Target, an HTH LytTR-type domain-containing protein from Lactobacillales: MNTYVTVQQENTQEHFQVSLHFSEDQLRLFRSRGFRRPTIQNLQLTEIKHLYINELMGSPIVSFFYRDRRYTFYQFGPAVIEYLKEHLVA

Starting binder, an antibody Fv: VH: EVQLVQSGAEVKKPGESLKISCKGSGYTSRNISVGWVRQMPGKGLEWMGDILLYSGATYYSEKFKVQVTISADKSISTAYLQWSSLKASDTAMYYCARVSEENLTSYSYWGQGTLVTVSS VL: DIVMTQTPLSLSVTPGQPASISCRSSQSLDSDVLPPFVHWYLQKPGQSPQLLIYELSNRFEGVPDRFSGSGSGTDFTLKISRVEAEDVGVYYCMQSTQLSETFGQGTKVEIK

The two are predicted to dock like this:
Amino acid sequence: MNTYVTVQQENTQEHFQVSLHFSEDQLRLFRSRGFRRPTIQNLQLTEIKHLYINELMGSPIVSFFYRDRRYTFYQFGPAVIEYLKEHLVA
Amino acid sequence: EVQLVQSGAEVKKPGESLKISCKGSGYTSRNISVGWVRQMPGKGLEWMGDILLYSGATYYSEKFKVQVTISADKSISTAYLQWSSLKASDTAMYYCARVSEENLTSYSYWGQGTLVTVSS
Amino acid sequence: DIVMTQTPLSLSVTPGQPASISCRSSQSLDSDVLPPFVHWYLQKPGQSPQLLIYELSNRFEGVPDRFSGSGSGTDFTLKISRVEAEDVGVYYCMQSTQLSETFGQGTKVEIK
């Protein structure tokens, strides 16, 4: 499932598209890099802090801390936020 | 109806160790964290760090990360704050506080506090 | 770490009158899609802190509607539309937008 993500660390941030996949206790992010091999990032679900879900504003989002970074996921297509909520909320 | 019950007041001498506790009701959802907050006599609140009860993953304030250890036992829904060697400057009230499932970004529930007095 | 600076540090209010407490962050807490994670707590004399307002403007369960929170950027405000005797204590703002969560230094509210 594809979406758009913002990753913030201190005073820096990156914005890019990813493919999402939940596997066991992990969220895998696949970032395409043109002619290079995709970057794969594995987030341990048990280390996610400050989960915030807003489904009522104009653009639904999911956001959380993972270690020293804040991840924010956007509604890029139908049901992305529901998919994230289903697997992130215990 | 979440209650956080902290261990009782402590009177200690410099150099002694101490472990205080914060027992909650119930459950170990992976999203639930418990934080520790210091209040020195006559002063404001200071965030020390928190812990995800399910995983034991911790975050520390830079100021406190070498001074204390935060831990948990999810089987009894209890968080701990621990010093290996107390100093007189550790004299303070210590609160635990917990998020709720509906509000994971701030502390909805607070313990009664544990007064720690460190003196010769 | 983000420093949260409260003004005033002390406030005496005639019962029934409004009160306003300011909290300023050392960095902007703005986001395109997220509210500032700024929260307000009240510590009544001899008691533990209690949550009043979370995530900028949401009242916690049981908190009277005379309390409201607002702000953006670096400037955040707690307002009490009519101060009552039970509102005395120390009010703290707190941010959890960035990893080290930080409290303001507190504002003592008294009835004159």
């Amino acid at each position: 499932m594809n979406t758009y993500v913002t990753v913030q660390q201190e005073n820096t941030q990156e914005h890019f598209q990813v493919s999402l996949h939940f596997s066991e206790d992990q969220l895998r992010l696949f970032r395409s890099r043109g002619f290079r091999r995709p970057t794969i990032q594995n987030l341990q679900l048990t280390e996610i802090k400050h989960l915030y879900i807003n489904e009522l504003m104009g653009s639904p989002i999911v956001s959380f801390f993972y270690r020293d970074r804040r991840y924010t996921f956007y509604q890029f297509g139908p049901a992305v936020i529901e998919y994230l909520k289903e697997h992130l909320v215990a | 109806e979440v209650q956080l019950v902290q261990s009782g007041a402590e009177v200690k001498k410099p150099g002694e160790s101490l472990k205080i506790s914060c027992k909650g009701s119930g459950y170990t959802s992976r999203n639930i964290s418990v934080g520790w907050v210091r209040q020195m006599p006559g002063k404001g609140l200071e965030w020390m760090g928190d812990i995800l009860l399910y995983s034991g993953a911790t975050y520390y304030s830079e100021k406190f990360k070498v001074q204390v250890t935060i831990s948990a036992d999810k089987s009894i829904s209890t968080a701990y704050l621990q010093w290996s060697s107390l100093k007189a400057s550790d004299t303070a009230m210590y609160y635990c506080a917990r998020v709720s499932e509906e509000n994971l970004t701030s502390y909805s529930y607070w313990g009664q506090g544990t007064l720690v007095t460190v003196s010769s | 770490d983000i420093v949260m600076t409260q003004t005033p540090l002390s406030l005496s209010v005639t019962p029934g009158q409004p009160a306003s407490i300011s909290c300023r962050s050392s960095q902007s807490l703005d986001s395109d899609v997220l509210p500032p994670f700024v929260h307000w707590y009240l510590q009544k004399p001899g008691q533990s802190p209690q949550l009043l307002i979370y995530e900028l403007s949401n009242r916690f369960e049981g908190v009277p509607d005379r309390f409201s929170g607002s702000g953006s950027g670096t400037d955040f405000t707690l307002k009490i539309s009519r101060v009552e005797a039970e509102d005395v204590g120390v009010y703290y703002c707190m941010q959890s937008t960035q990893l080290s969560e930080t409290f303001g230094q507190g504002t003592k509210v008294e009835i004159k």

The site centres on the target's stretch from Leu45 to Tyr52, together with Ile61, Phe65, Arg67, Arg70 and Tyr74 on strands and a loop, and His87 and Leu88 on a helix. Binder residues are marked HC (heavy chain) or LC (light chain), and unmarked residues belong to the target. Numbering is sequential along each chain.

All structures and binding effects here are computed rather than measured, and may be mistaken. Each mutant is made from, and compared with, the best design so far, called the incumbent.

## HC position 52

What does HC Leu52→Lys do in CDR-H2?

Result: The predicted effect is negative. The leucine rests against Glu47. Lysine might seem a natural partner for that acid, but the mutant cannot be placed reliably, so nonpolar packing may be more useful here.

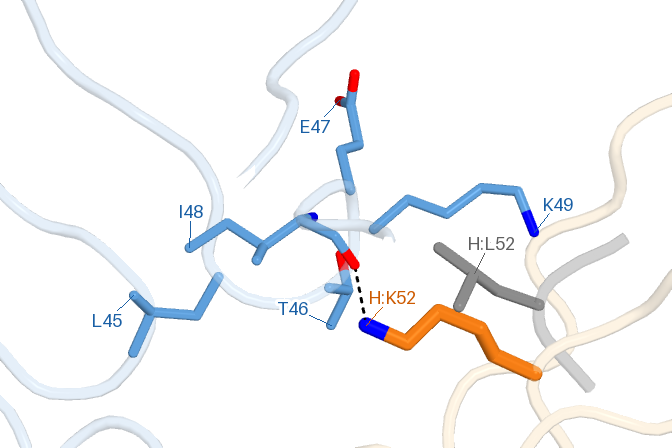
HC Leu52→Lys, with the old side chain gray, the new one orange and target residues Leu45 to Lys49 blue. Each close-up shows one of several predicted models, with close polar atoms joined by dashes; the text follows the consensus of the predictions, so the two can differ.

## LC positions 37 and 101

How do LC Phe37→Gln and LC Glu101→Asn fare together?

Result: They come out far behind in the prediction. The phenylalanine lies against Tyr52 and Arg70, and the glutamate hydrogen-bonds to His50. No dependable complex emerges with the two amides, and either could be responsible.

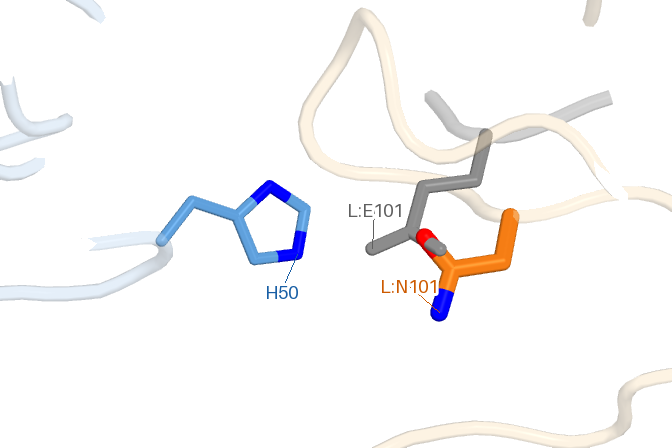
LC Glu101→Asn beside target His50.

## LC positions 37 and 96

What about LC Phe37→Val with LC Ser96→Leu?

Result: The predicted effect is strongly negative, and the binding geometry is uncertain. Valine removes the ring beside Tyr52, while leucine adds bulk where serine only grazes His50, Phe65 and Arg70. Lost packing and crowding are both plausible causes.

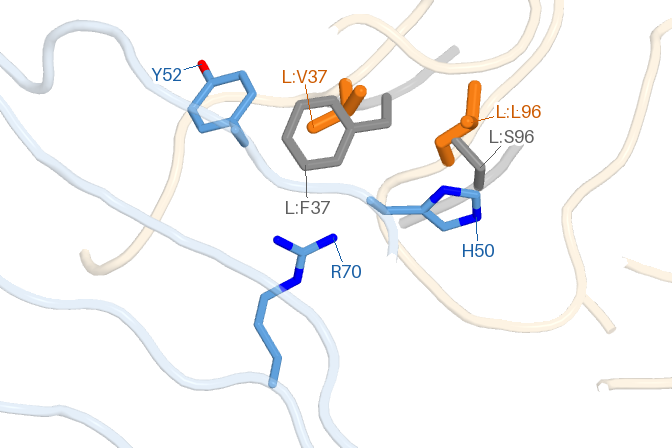
LC Ser96→Leu and LC Phe37→Val with target His50, Tyr52 and Arg70.

## LC position 101

What follows from LC Glu101→Tyr in CDR-L3?

Result: This mutant comes out ahead in the prediction and becomes the incumbent. Tyrosine keeps the packing against His50 but hydrogen-bonds to Lys49 instead. His50 also gains a hydrogen bond to the HC Thr105 backbone and contact with LC Phe37. Replacing the acid may help these loops settle around the histidine.

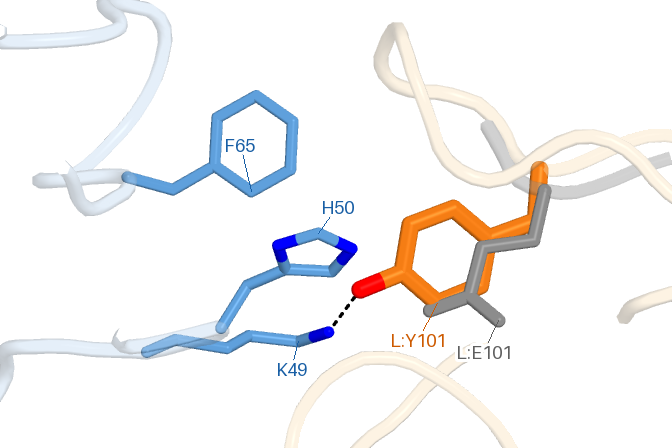
LC Glu101→Tyr with target Lys49, His50 and Phe65.

## LC position 99

How does the isomer swap LC Leu99→Ile fare?

Result: Its predicted effect is positive, and it is carried forward. Isoleucine retains the Phe65 contact and also reaches Lys49, suggesting that its branching fits better. Elsewhere, HC Asn31 gains hydrogen bonds to the backbone of Leu45 and Ile48, though HC Arg30 loses its bond to Leu88.

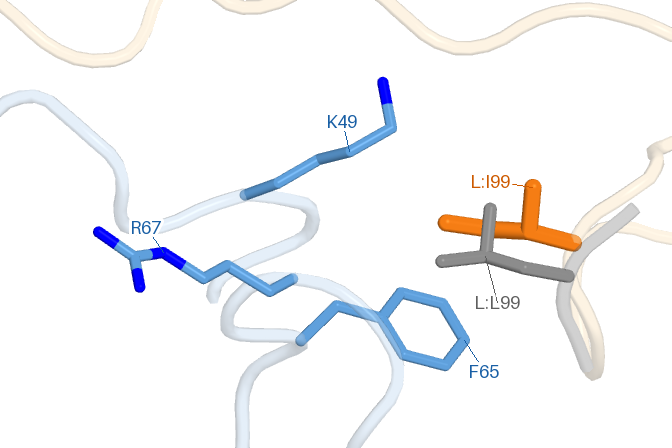
LC Leu99→Ile among target Lys49, Phe65 and Arg67.

## HC position 57

What happens with HC Ala57→Arg in CDR-H2?

Result: The mutant falls far behind in the prediction. Alanine only brushes Glu47, which arginine could in principle pair with. No trustworthy arrangement is found, so the contacts leave this loss unexplained.

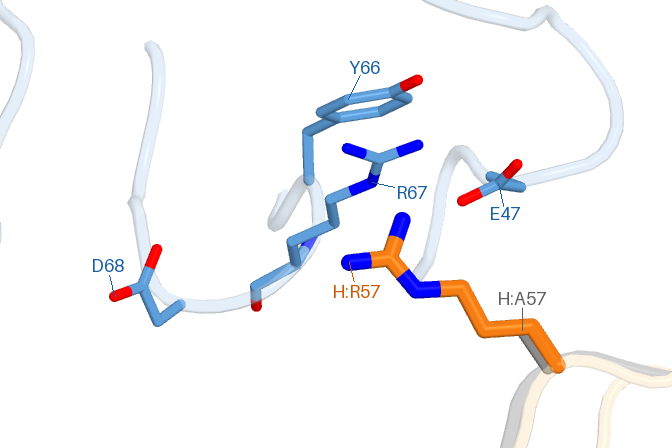
HC Ala57→Arg overlaid on the earlier design's pose, with target Glu47, Tyr66, Arg67 and Asp68.

## HC position 54

What does HC Tyr54→Asn do in the same loop?

Result: The predicted effect is neutral, and the incumbent stays. Asparagine sits against Thr46 as tyrosine does, so the ring appears dispensable. HC Arg30 and HC Tyr59 gain hydrogen bonds to the target backbone, without a net benefit.

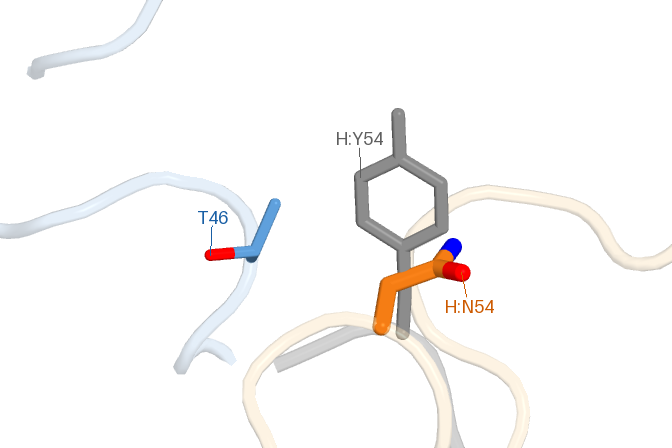
HC Tyr54→Asn next to target Thr46.

## HC position 54 and LC position 32

And if HC Tyr54→Asn comes with LC Asp32→Phe?

Result: The pair comes out level in the prediction and is not kept. The asparagine now only skims Thr46. Neither side chain at LC position 32 touches the target consistently, which may be why so large a chemical change matters so little.

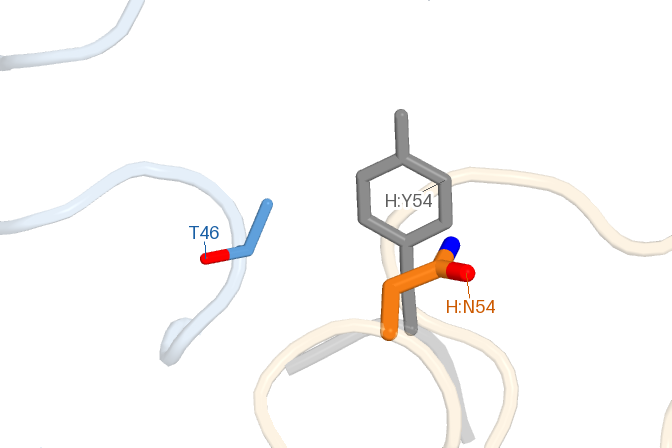
The HC Tyr54→Asn substitution of this pair, with target Thr46.

## LC positions 34 and 101

How does LC Leu34→Val with LC Tyr101→Ser compare?

Result: The prediction is essentially unchanged, so the incumbent remains. Valine keeps the leucine's contact with Arg70 but not those with Tyr52 and Ser63, and serine lets go of His50. New contacts, including a hydrogen bond from the LC Asp32 backbone to Tyr74, may compensate.

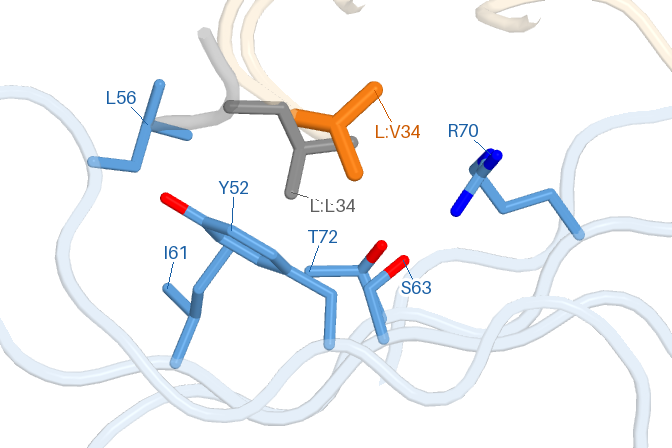
LC Leu34→Val with target residues including Tyr52, Ser63 and Arg70.

## HC positions 54 and 57

What comes of combining HC Tyr54→Asn and HC Ala57→Arg?

Result: The combination comes out ahead in the prediction, and both substitutions join the incumbent. Asparagine stays against Thr46, while arginine forms a salt bridge with Glu47 and lies against Arg67 despite their like charges. Neither substitution helps alone. Perhaps the smaller residue at HC position 54 lets the loop accommodate the arginine.

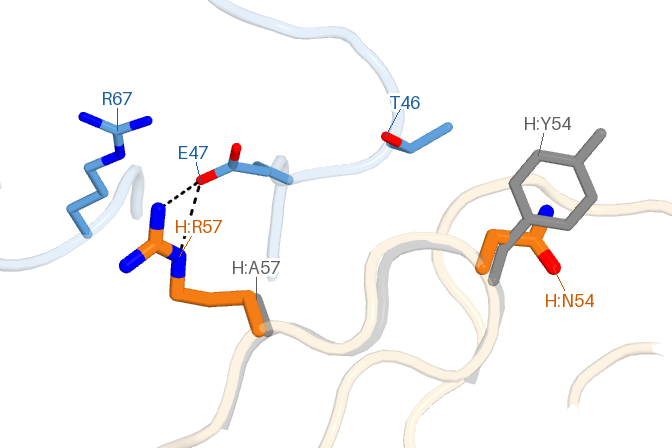
HC Ala57→Arg and HC Tyr54→Asn with target Thr46, Glu47 and Arg67.

## HC position 50

What is the effect of HC Asp50→Asn?

Result: It is strongly negative in the prediction. Aspartate makes a salt bridge with Lys49. Asparagine has a similar shape but no charge, and gives no reliable complex, which suggests that the charge itself matters.

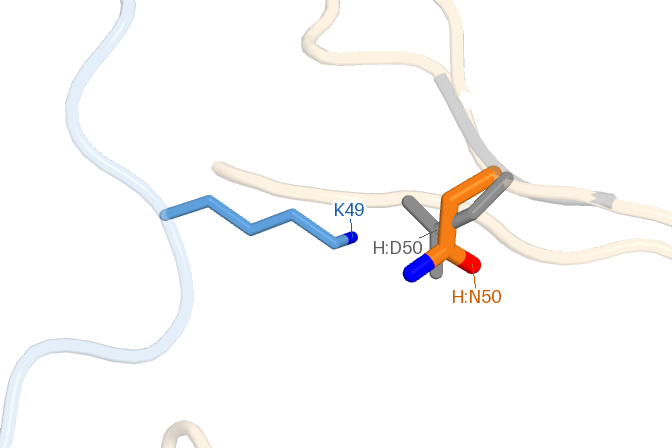
HC Asp50→Asn overlaid on the earlier design's pose, beside target Lys49.

## LC position 37

How does LC Phe37→Ile fare in CDR-L1?

Result: It draws level in the prediction and is not adopted. Isoleucine covers His50 and Tyr52 as the ring does, so an aliphatic side chain of sufficient reach seems to serve. Nearby, LC Val33 trades Ile61 and Tyr74 for Thr6, Gln8 and Thr72.

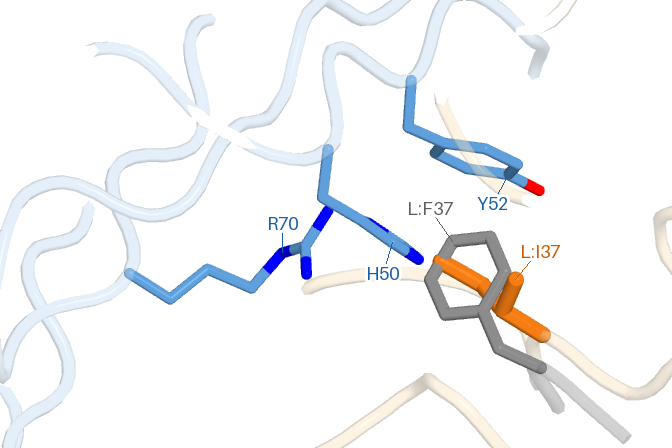
LC Phe37→Ile with target His50, Tyr52 and Arg70.

## LC position 101 again

What does removing a hydroxyl through LC Tyr101→Phe do?

Result: The predicted effect is neutral, and tyrosine stays. Phenylalanine still meets His50 and also touches Lys49, so the hydroxyl appears to add little in this incumbent.

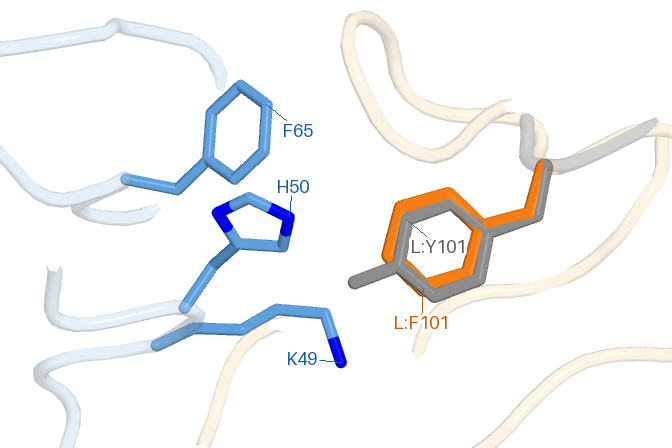
LC Tyr101→Phe with target Lys49, His50 and Phe65.

## HC position 105

What about HC Thr105→Ile in CDR-H3?

Result: The mutant ties with the incumbent in the prediction and is set aside. Threonine contacts His50 and Tyr52, and its backbone hydrogen-bonds to His50. Isoleucine lacks that bond but extends the packing to Leu51, possibly an even trade.

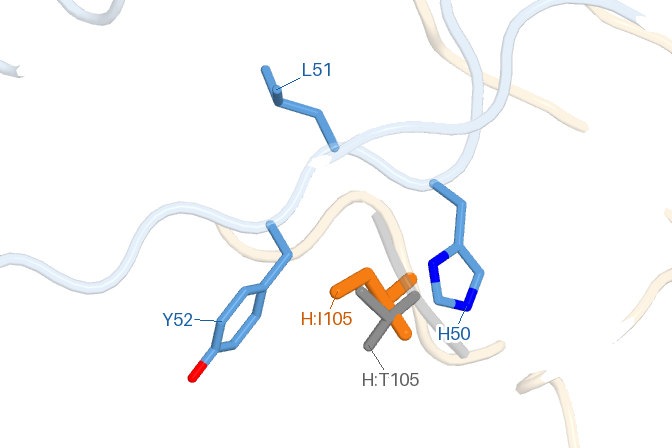
HC Thr105→Ile against target His50, Leu51 and Tyr52.

## HC position 31 and LC position 101

What happens when HC Asn31→Gly accompanies LC Tyr101→Phe?

Result: The predicted effect is large and negative. Glycine gives up the asparagine's hydrogen bonds to the Leu45 and Ile48 backbone, and the phenylalanine meets Lys49 instead of His50. Since LC Tyr101→Phe is neutral alone, the glycine is the likely cause.

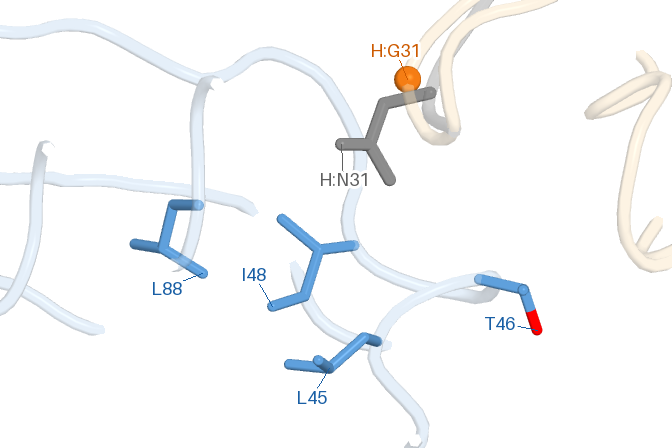
HC Asn31→Gly with target Leu45, Thr46, Ile48 and Leu88.

## HC position 30 and LC position 37

How do HC Arg30→Gln and LC Phe37→Trp perform?

Result: They land far behind in the prediction, with no clear binding geometry. The arginine lies along Leu45 and Thr46 and hydrogen-bonds to the backbone of His87 and Leu88. Glutamine may be too short for that, or tryptophan too bulky beside His50 and Tyr52; this mutant cannot distinguish the two.

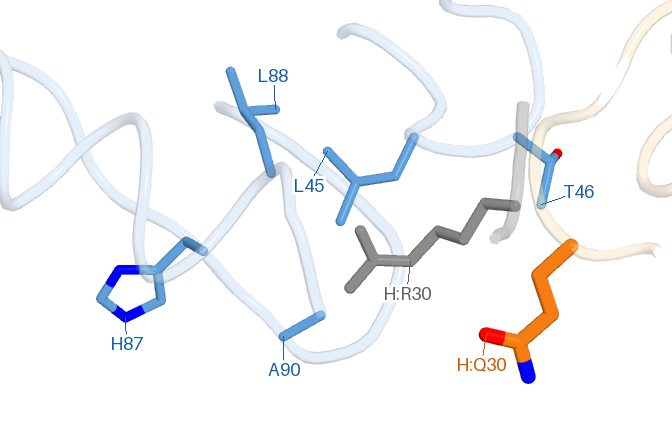
HC Arg30→Gln overlaid on the earlier design's pose, near target Leu45, Thr46, His87 and Leu88.

## HC position 105 again

What does HC Thr105→Phe bring?

Result: A strongly negative predicted effect. The mutant cannot be positioned with confidence. Threonine and isoleucine both fit against His50 and Tyr52, so the ring probably exceeds the available room.

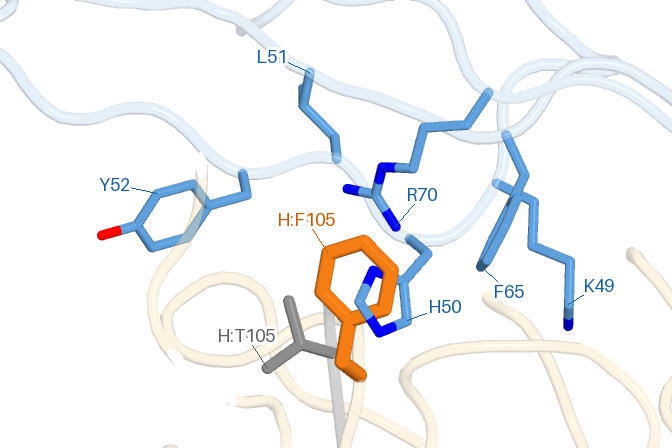
HC Thr105→Phe overlaid on the earlier design's pose, with target Lys49 to Tyr52, Phe65 and Arg70.

## HC position 30

How does HC Arg30→Ile fare in CDR-H1?

Result: It comes out far behind in the prediction, and its placement is uncertain. Isoleucine's side chain cannot donate hydrogen bonds to the His87 and Leu88 backbone, so arginine's reach and polar tip probably both matter.

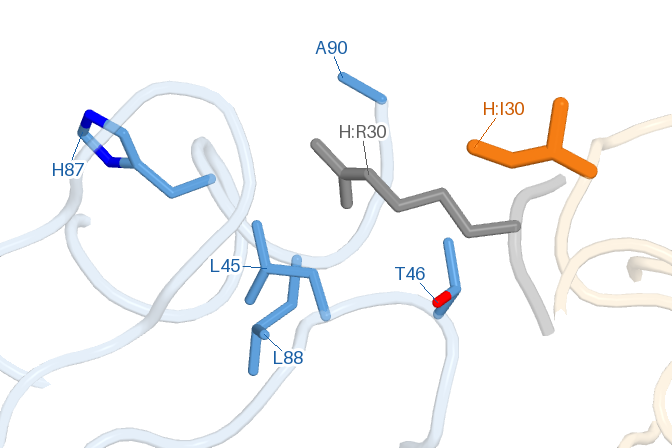
HC Arg30→Ile overlaid on the earlier design's pose, near target Leu45, Thr46, His87 and Leu88.

## The overall best design

The best design carries HC Tyr54→Asn, HC Ala57→Arg, LC Leu99→Ile and LC Glu101→Tyr. It comes out far ahead of the start in the prediction, with a confidently modelled interface.

Its sequence: VH: EVQLVQSGAEVKKPGESLKISCKGSGYTSRNISVGWVRQMPGKGLEWMGDILLNSGRTYYSEKFKVQVTISADKSISTAYLQWSSLKASDTAMYYCARVSEENLTSYSYWGQGTLVTVSS VL: DIVMTQTPLSLSVTPGQPASISCRSSQSLDSDVLPPFVHWYLQKPGQSPQLLIYELSNRFEGVPDRFSGSGSGTDFTLKISRVEAEDVGVYYCMQSTQISYTFGQGTKVEIK

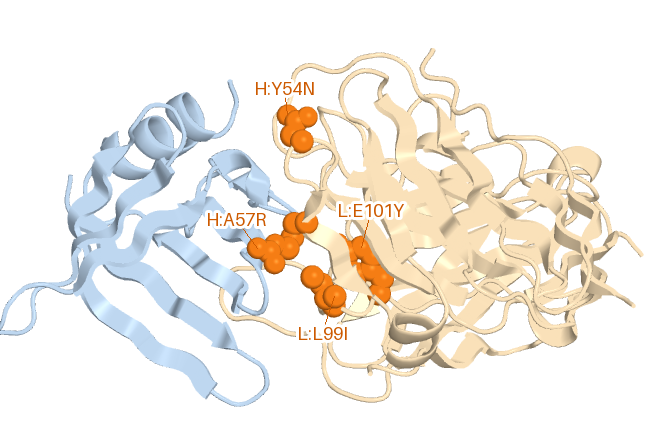
The whole final complex, with the target pale blue, the binder pale orange and side chains that differ from the start as orange spheres.

## What does this target want from a binder?

Along Leu45 to Lys49, the predictions favor specific polar partners: HC Arg30 and HC Asn31 bonding to target backbone, and HC Asp50 pairing with Lys49. Glu47 is best met by HC Leu52 and HC Arg57, the latter favored only alongside HC Asn54.

Around His50, Tyr52 and Phe65, they favor packing by side chains of suitable size: isoleucine at LC 99, phenylalanine or isoleucine at LC 37, and threonine or isoleucine at HC 105. At LC 101, tyrosine is preferred to glutamate, though phenylalanine does as well, as does serine when paired with LC Val34.

The predictions argue against neutralizing HC Asp50, removing the hydrogen-bonding side chains at HC 30 and 31, and placing lysine at HC 52 or phenylalanine at HC 105. Glutamine, valine and tryptophan at LC 37 are suspect, but each appears only with a second substitution.